# Nanobody designs against a Variovorax polyhydroxyalkanoic acid system protein

A helical leucine, flanked by a phenylalanine and a methionine, marks the greasiest stretch of the site examined here. The target was a polyhydroxyalkanoic acid system family protein from Variovorax, and the binder was a 123-residue nanobody.

Target sequence: MSEIHIERNHTLGIERAREVARGWLTKVESEYGMDCKYSEGWVSDTAKFSRPGADGTLRVTEDNFSLRMTLGFLMESYTRQIEEQITRNLDELLGDADKSG

Starting nanobody: QVQLQESGGGLVQAGGSLRLSCAASGRTSGLAVMGWFRQAPGKEREFVTAIQLRDGDTNYADSVKGRFTISRDNAKNTAYLQMNSLKPEDTAVYYCAGLSVILIGGIRWDEYWGQGTQVTVSS

The predicted pose of the binder on its target:
Amino acid sequence: MSEIHIERNHTLGIERAREVARGWLTKVESEYGMDCKYSEGWVSDTAKFSRPGADGTLRVTEDNFSLRMTLGFLMESYTRQIEEQITRNLDELLGDADKSG
Amino acid sequence: QVQLQESGGGLVQAGGSLRLSCAASGRTSGLAVMGWFRQAPGKEREFVTAIQLRDGDTNYADSVKGRFTISRDNAKNTAYLQMNSLKPEDTAVYYCAGLSVILIGGIRWDEYWGQGTQVTVSS
């Protein structure tokens, strides 16, 4: 079992962060075939995503994204590659959100 | 799509040995990992072992280290599980699993599963 942890600060505020997170979750669902659920909360939002071999959570606040993902043993040798791709995807979405305002 | 077919399950006395095979067919060009999981009655499916098909790197659950050995024959698209020093707690349905990985345009993966083969270890 392998764990990925990615954290990113942002200045979007909660409403914009929700839009970015939901977009990211849609991409995760379509590109990785994951089952995804998004829950809004008082302090933070939580996006959960899973499929056989991978489970994860994205915590969303007004100024932070915190991703934790656990990979099954079949995926263990690909942990770095998955981490790099997920990091790139998140950074692209954050960059796009800043530009489109 | 990849199809996985297990063989070699059966009944064996404690302390005995058994060898499982898993043959992969179909679109195997992207197949990168093969492995074994097992599920005892009333329990969750658990990881046993996996092998990276390109470099032969292996990983084992602690409960089987030193007793089980995974290997592969890439020419036959087949993985093998040699199970030695079997214990009654090794009794389970053993599932072959495969992982296809495609790195073009990003990382995409698919898991494939066999239908399982029963291994029963008697006292």

All structures and binding changes were computed, and none was measured at the bench. Residues were numbered sequentially along each chain, without an antibody numbering scheme. Each design added mutations to the template, meaning the best binder up to that point. The first template, the starting nanobody, could not be placed reliably on the target.

## 1. A32P and E111V

The A32P/E111V mutant looked like a large improvement in predicted binding and became the template. The nanobody now had a credible placement, with V111 in CDR3 resting against target P52 and P32 in CDR1 grazing target Y78. Valine plausibly suited that nonpolar neighbor better than glutamate, and proline may have stiffened CDR1, but their contributions could not be separated.

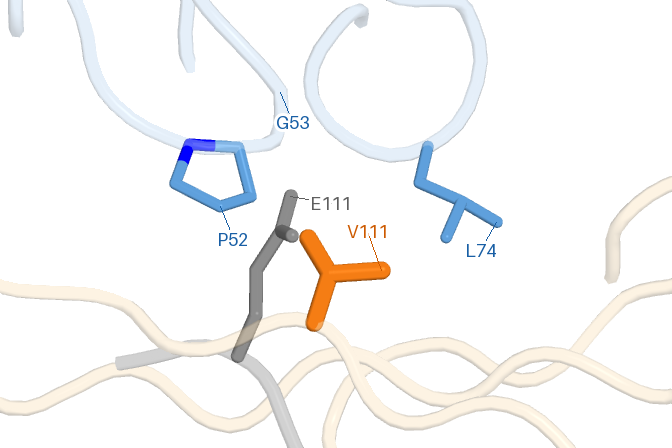
E111V beside target P52, G53 and L74, with the old side chain gray, the new one orange and the target's residues blue. Only one of the repeated predictions is pictured each time, with dashes for its possible hydrogen bonds; some don't hold up in repeat predictions, and the text doesn't count them.

## 2. G98E

With G98E in place, the binder underperformed the template in the prediction, and the mutation was dropped. This CDR3 position only brushed target L74, whether as glycine or glutamate. Binder Q52 gained a contact with target S77, to no net benefit. The contacts did not explain the loss, though a charged side chain may have fitted poorly near the leucine.

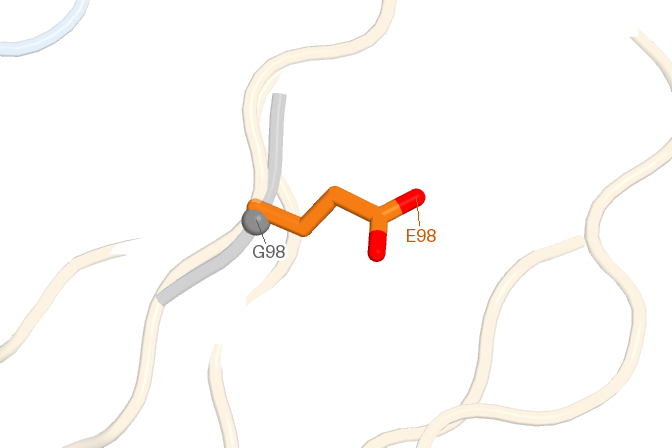
Close-up of G98E, with no target residue near enough to be drawn.

## 3. V101I and D110W

With V101I and D110W engineered into CDR3, the target was predicted to find the binder an essentially unchanged partner, so the template stayed. Isoleucine lay against target Y78 as valine had, and binder L103 also reached that ring. Tryptophan gave up the salt bridge from D110 to target R51 and only skimmed the arginine. Gains and losses may have canceled, or both may have been small.

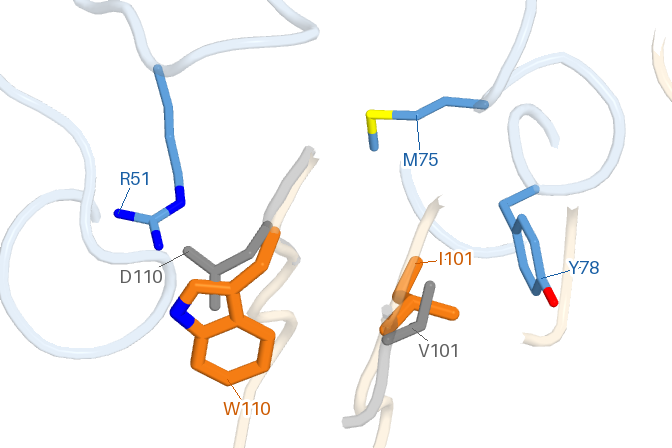
V101I and D110W with target R51, M75 and Y78.

## 4. R108F

Once R108F was introduced, the modelled interaction weakened sharply, and the design was set aside. In the template, this CDR3 arginine hydrogen-bonded to the backbone of target S30 and leaned on target Y32. The mutant had no dependable placement. Phenylalanine can lie against a tyrosine but cannot donate a side-chain hydrogen bond, which suggested that arginine's polar tip mattered.

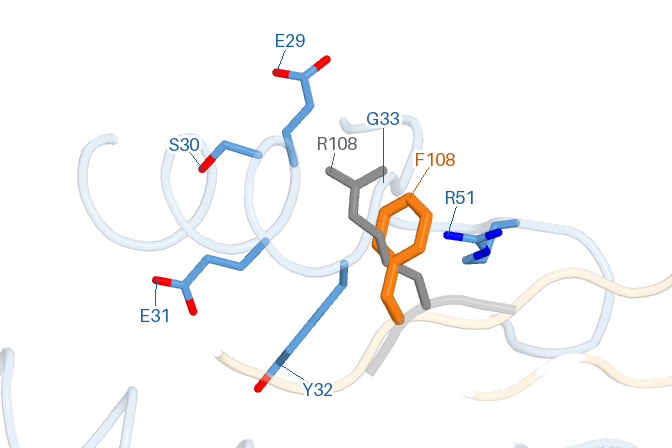
R108F with target E29, S30, E31, Y32, G33 and R51.

## 5. V33P and G98D

For V33P with G98D, predicted binding went down steeply, and neither was kept. Binder V33 in CDR1 had pressed against target L74, with G98 at the leucine's fringe, but the mutant could not be positioned with confidence. A second consecutive proline may have distorted CDR1, while aspartate repeated the negative charge of design 2. Either could have been responsible.

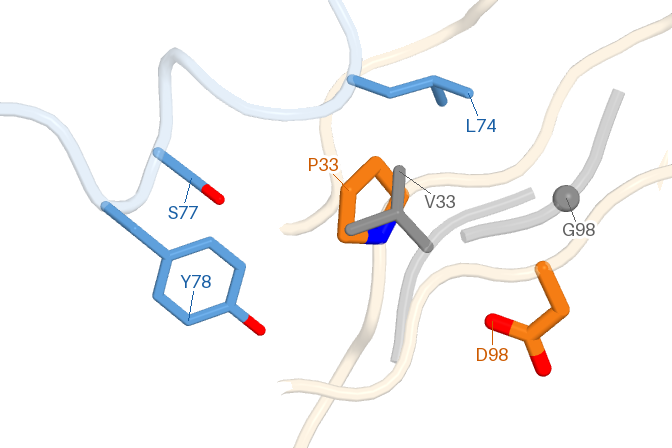
V33P and G98D with target L74, S77 and Y78.

## 6. L99V and I107L

The L99V/I107L variant was predicted to bind less avidly than the template and was not retained. In CDR3, L99 had spanned target L74, M75 and Y78, whereas the shorter valine missed Y78. Leucine at 107 kept target Y32 and I82 but traded Q81 for Q85 and I86. Elsewhere, binder W109 lost target M34 and binder Q52 gained target S77. Both swaps preserved hydrophobicity, so the cost probably came from shape.

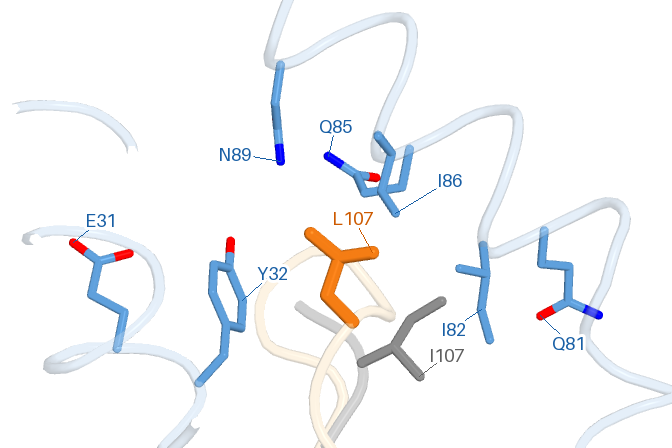
I107L with target E31, Y32, Q81, I82, Q85, I86 and N89.

## 7. L99E and L103S

The L99E/L103S mutant looked like a long step backward in predicted binding and was discarded. No trustworthy complex emerged. Glutamate replaced a leucine nestled among target L74, M75 and Y78, where burying a charge would be expensive. Binder L103 had only brushed target Q81, making L99E the likelier culprit, although it was not tested alone.

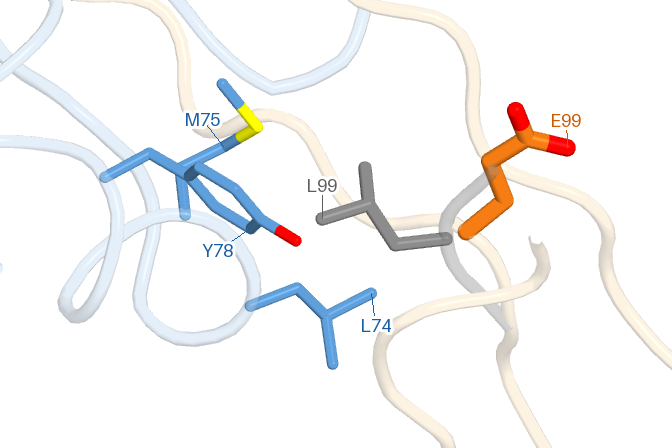
L99E, laid onto the earlier design's pose, with target L74, M75 and Y78.

## 8. G105Y and W109Q

With G105Y and W109Q in place, the modelled binder fell far short of the template, which was retained. The CDR3 tryptophan had lain against target Y32, M34, R51, A54 and M75, with hydrogen bonds from its backbone to R51 and to the backbone of target P52. Binder G105 had merely grazed target E31. The mutant lacked a reliable placement, plausibly because glutamine could not fill the space of an indole ring, though tyrosine may also have strained the loop.

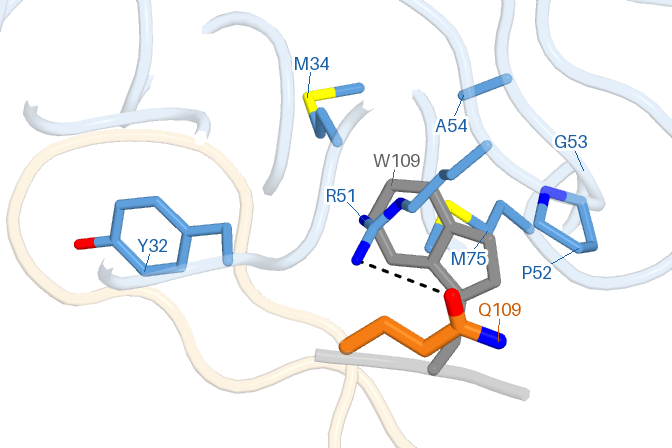
W109Q with target Y32, M34, R51, P52, G53, A54 and M75.

## 9. R108F and D110F

With R108F and D110F built in, the target was expected to find the binder a much looser partner, and both were dropped. The pair removed the side chains that hydrogen-bonded to the target S30 backbone and formed the salt bridge to target R51, and the placement became uncertain. R108F had been similarly damaging alone, so this design said little about D110F.

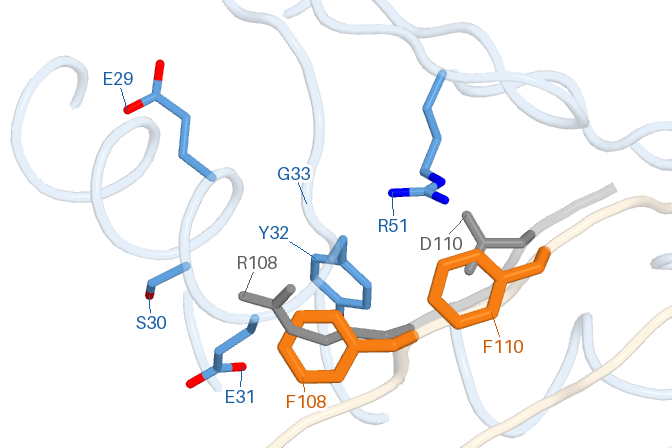
R108F and D110F with target E29, S30, E31, Y32, G33 and R51.

## 10. I107Y

Once I107Y was introduced, the computed interaction weakened greatly, leaving the template unchanged. Isoleucine had fitted among target Y32, Q81 and I82, while the tyrosine mutant found no convincing position. A long, rigid ring with a polar hydroxyl probably did not suit a recess that accommodated a compact aliphatic side chain.

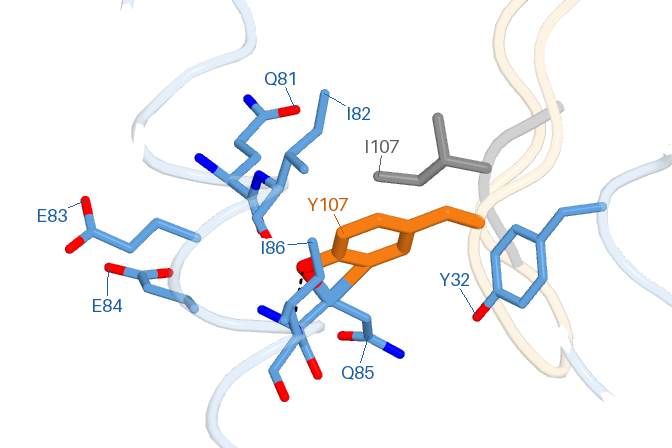
I107Y with target Y32, Q81, I82, E83, E84, Q85 and I86.

## 11. L103N and W109L

For L103N with W109L, predicted binding dropped heavily, and the pair was rejected. The nanobody again had no dependable placement. Binder L103 had made only a glancing contact with target Q81, whereas W109 had reached from target Y32 and M34 across to M75. Together with design 8, this suggested that neither a polar nor a smaller hydrophobic residue could replace the tryptophan, although both tests included a second mutation.

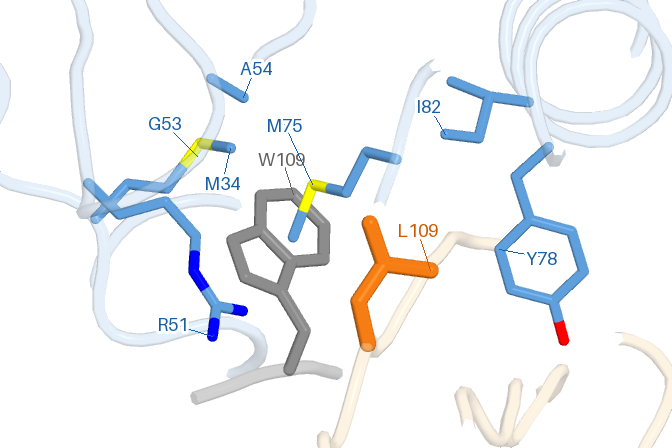
W109L with target M34, R51, G53, A54, M75, Y78 and I82.

## 12. L99I and I107D

The L99I/I107D variant was predicted to bind far less avidly than the template and went no further. Its position on the target was unresolved. Aspartate put a charge where isoleucine had met target Y32 and I82, close to the acidic target E31. That seemed the harsher change, but branching nearer the backbone at 99 could also have disturbed the fit against target L74, M75 and Y78.

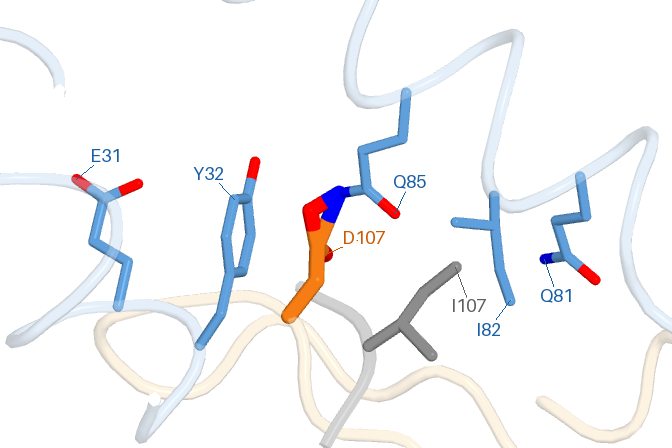
I107D with target E31, Y32, Q81, I82 and Q85.

## 13. V101I and L103F

The V101I/L103F mutant looked like an improvement in predicted binding and became the template. Where L103 had just brushed target Q81, phenylalanine settled against both Q81 and Y78, and I101 maintained the contact valine had made with Y78. The broader aromatic surface offered a plausible explanation, but L103F was never tried without V101I.

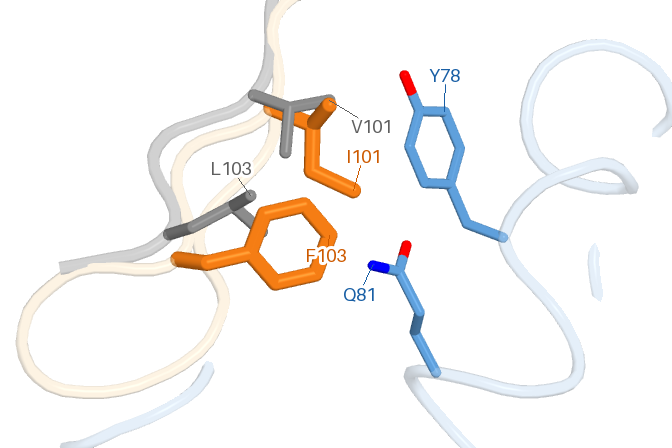
L103F and V101I with target Y78 and Q81.

## 14. L99V and G105R

With L99V and G105R in place, the binder badly underperformed the new template in the prediction, and neither was adopted. Valine again held target L74 and M75 but lost Y78. Arginine only grazed target E31, as glycine had, and formed no salt bridge. Binder I107 gained contact with target Q81 but lost its backbone-to-backbone hydrogen bond with E31, hinting that the loop had shifted.

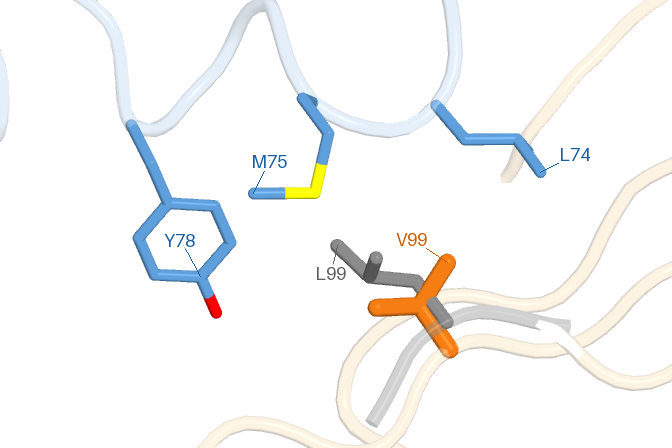
L99V with target L74, M75 and Y78.

## 15. A50V

With A50V engineered into CDR2, the target was predicted to find the binder a tighter partner, and this design became the template. Alanine had hardly reached target L74, while valine sat firmly against it. Binder A97 and V111 also closed in on that leucine. The extra methyl groups appeared to fill a gap and complete a hydrophobic socket.

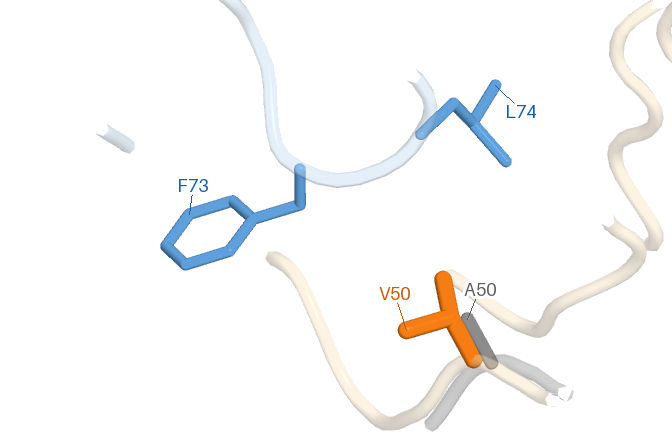
A50V with target F73 and L74.

## 16. I104A and D110W

Once I104A and D110W were introduced, the modelled interaction strengthened, and both were carried forward. Neither isoleucine nor alanine at CDR3 position 104 had a steady target contact. Tryptophan again gave up the salt bridge to target R51 and only skimmed it. Binder R108 now lay against R51, which added contact but brought positive charges together. These contacts did not clearly explain the gain, and D110W had been part of an unchanged result in design 3.

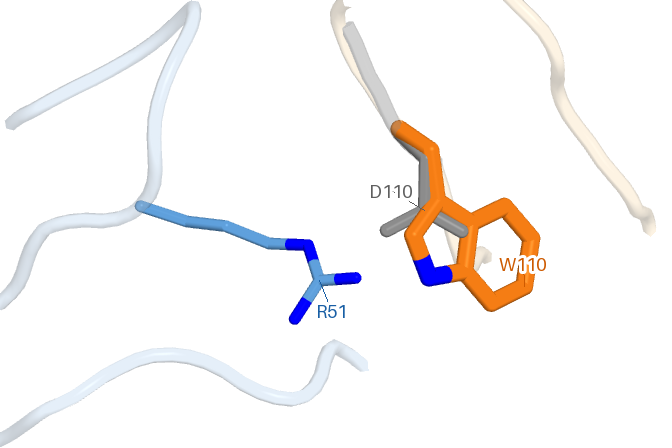
D110W with target R51.

## The final design and what the target favored

Design 16 was the best overall, with a confidently modelled interface and far better predicted binding than the starting nanobody. It carried A32P, A50V, V101I, L103F, I104A, D110W and E111V.

Final nanobody: QVQLQESGGGLVQAGGSLRLSCAASGRTSGLPVMGWFRQAPGKEREFVTVIQLRDGDTNYADSVKGRFTISRDNAKNTAYLQMNSLKPEDTAVYYCAGLSIIFAGGIRWWVYWGQGTQVTVSS

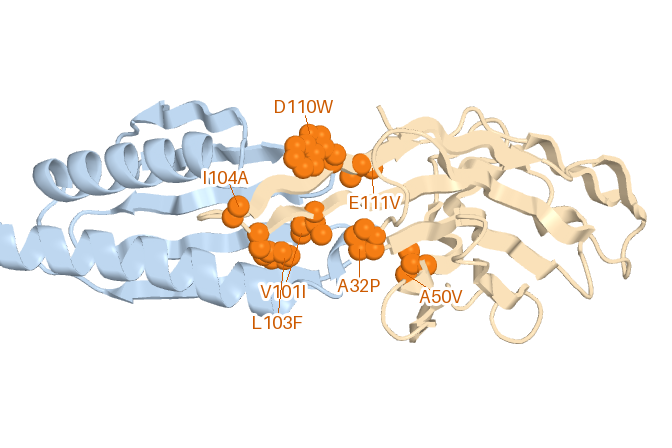
The whole final complex, with the target pale blue, the binder pale orange and side chains that differ from the start as orange spheres.

The predictions favored a close hydrophobic enclosure for target L74, supplied by binder V33, F37, V50, A97, L99 and V111, with framework F47 against neighboring F73. Target Y78 was best covered by leucine at 99, isoleucine at 101 and phenylalanine at 103. At the rim, binder Q52 and N59 hydrogen-bonded to target S77 and E76.

Further along CDR3, the predictions favored a compact aliphatic isoleucine at 107 against target Y32 and I82, a hydrogen-bonding arginine at 108 for the target S30 backbone, and a broad tryptophan at 109 among target Y32, M34, R51, A54 and M75. Glycine remained the preferred residue at 105, where its backbone bonded to target Q85. The salt bridge from binder position 110 proved dispensable in the models.

The clearest things to avoid, each predicted to hurt on its own, were glutamate at 98, tyrosine at 107 and phenylalanine at 108. Paired mutations also argued, less directly, against charges at 99 or 107, shortening L99, replacing W109 and adding bulk at 105.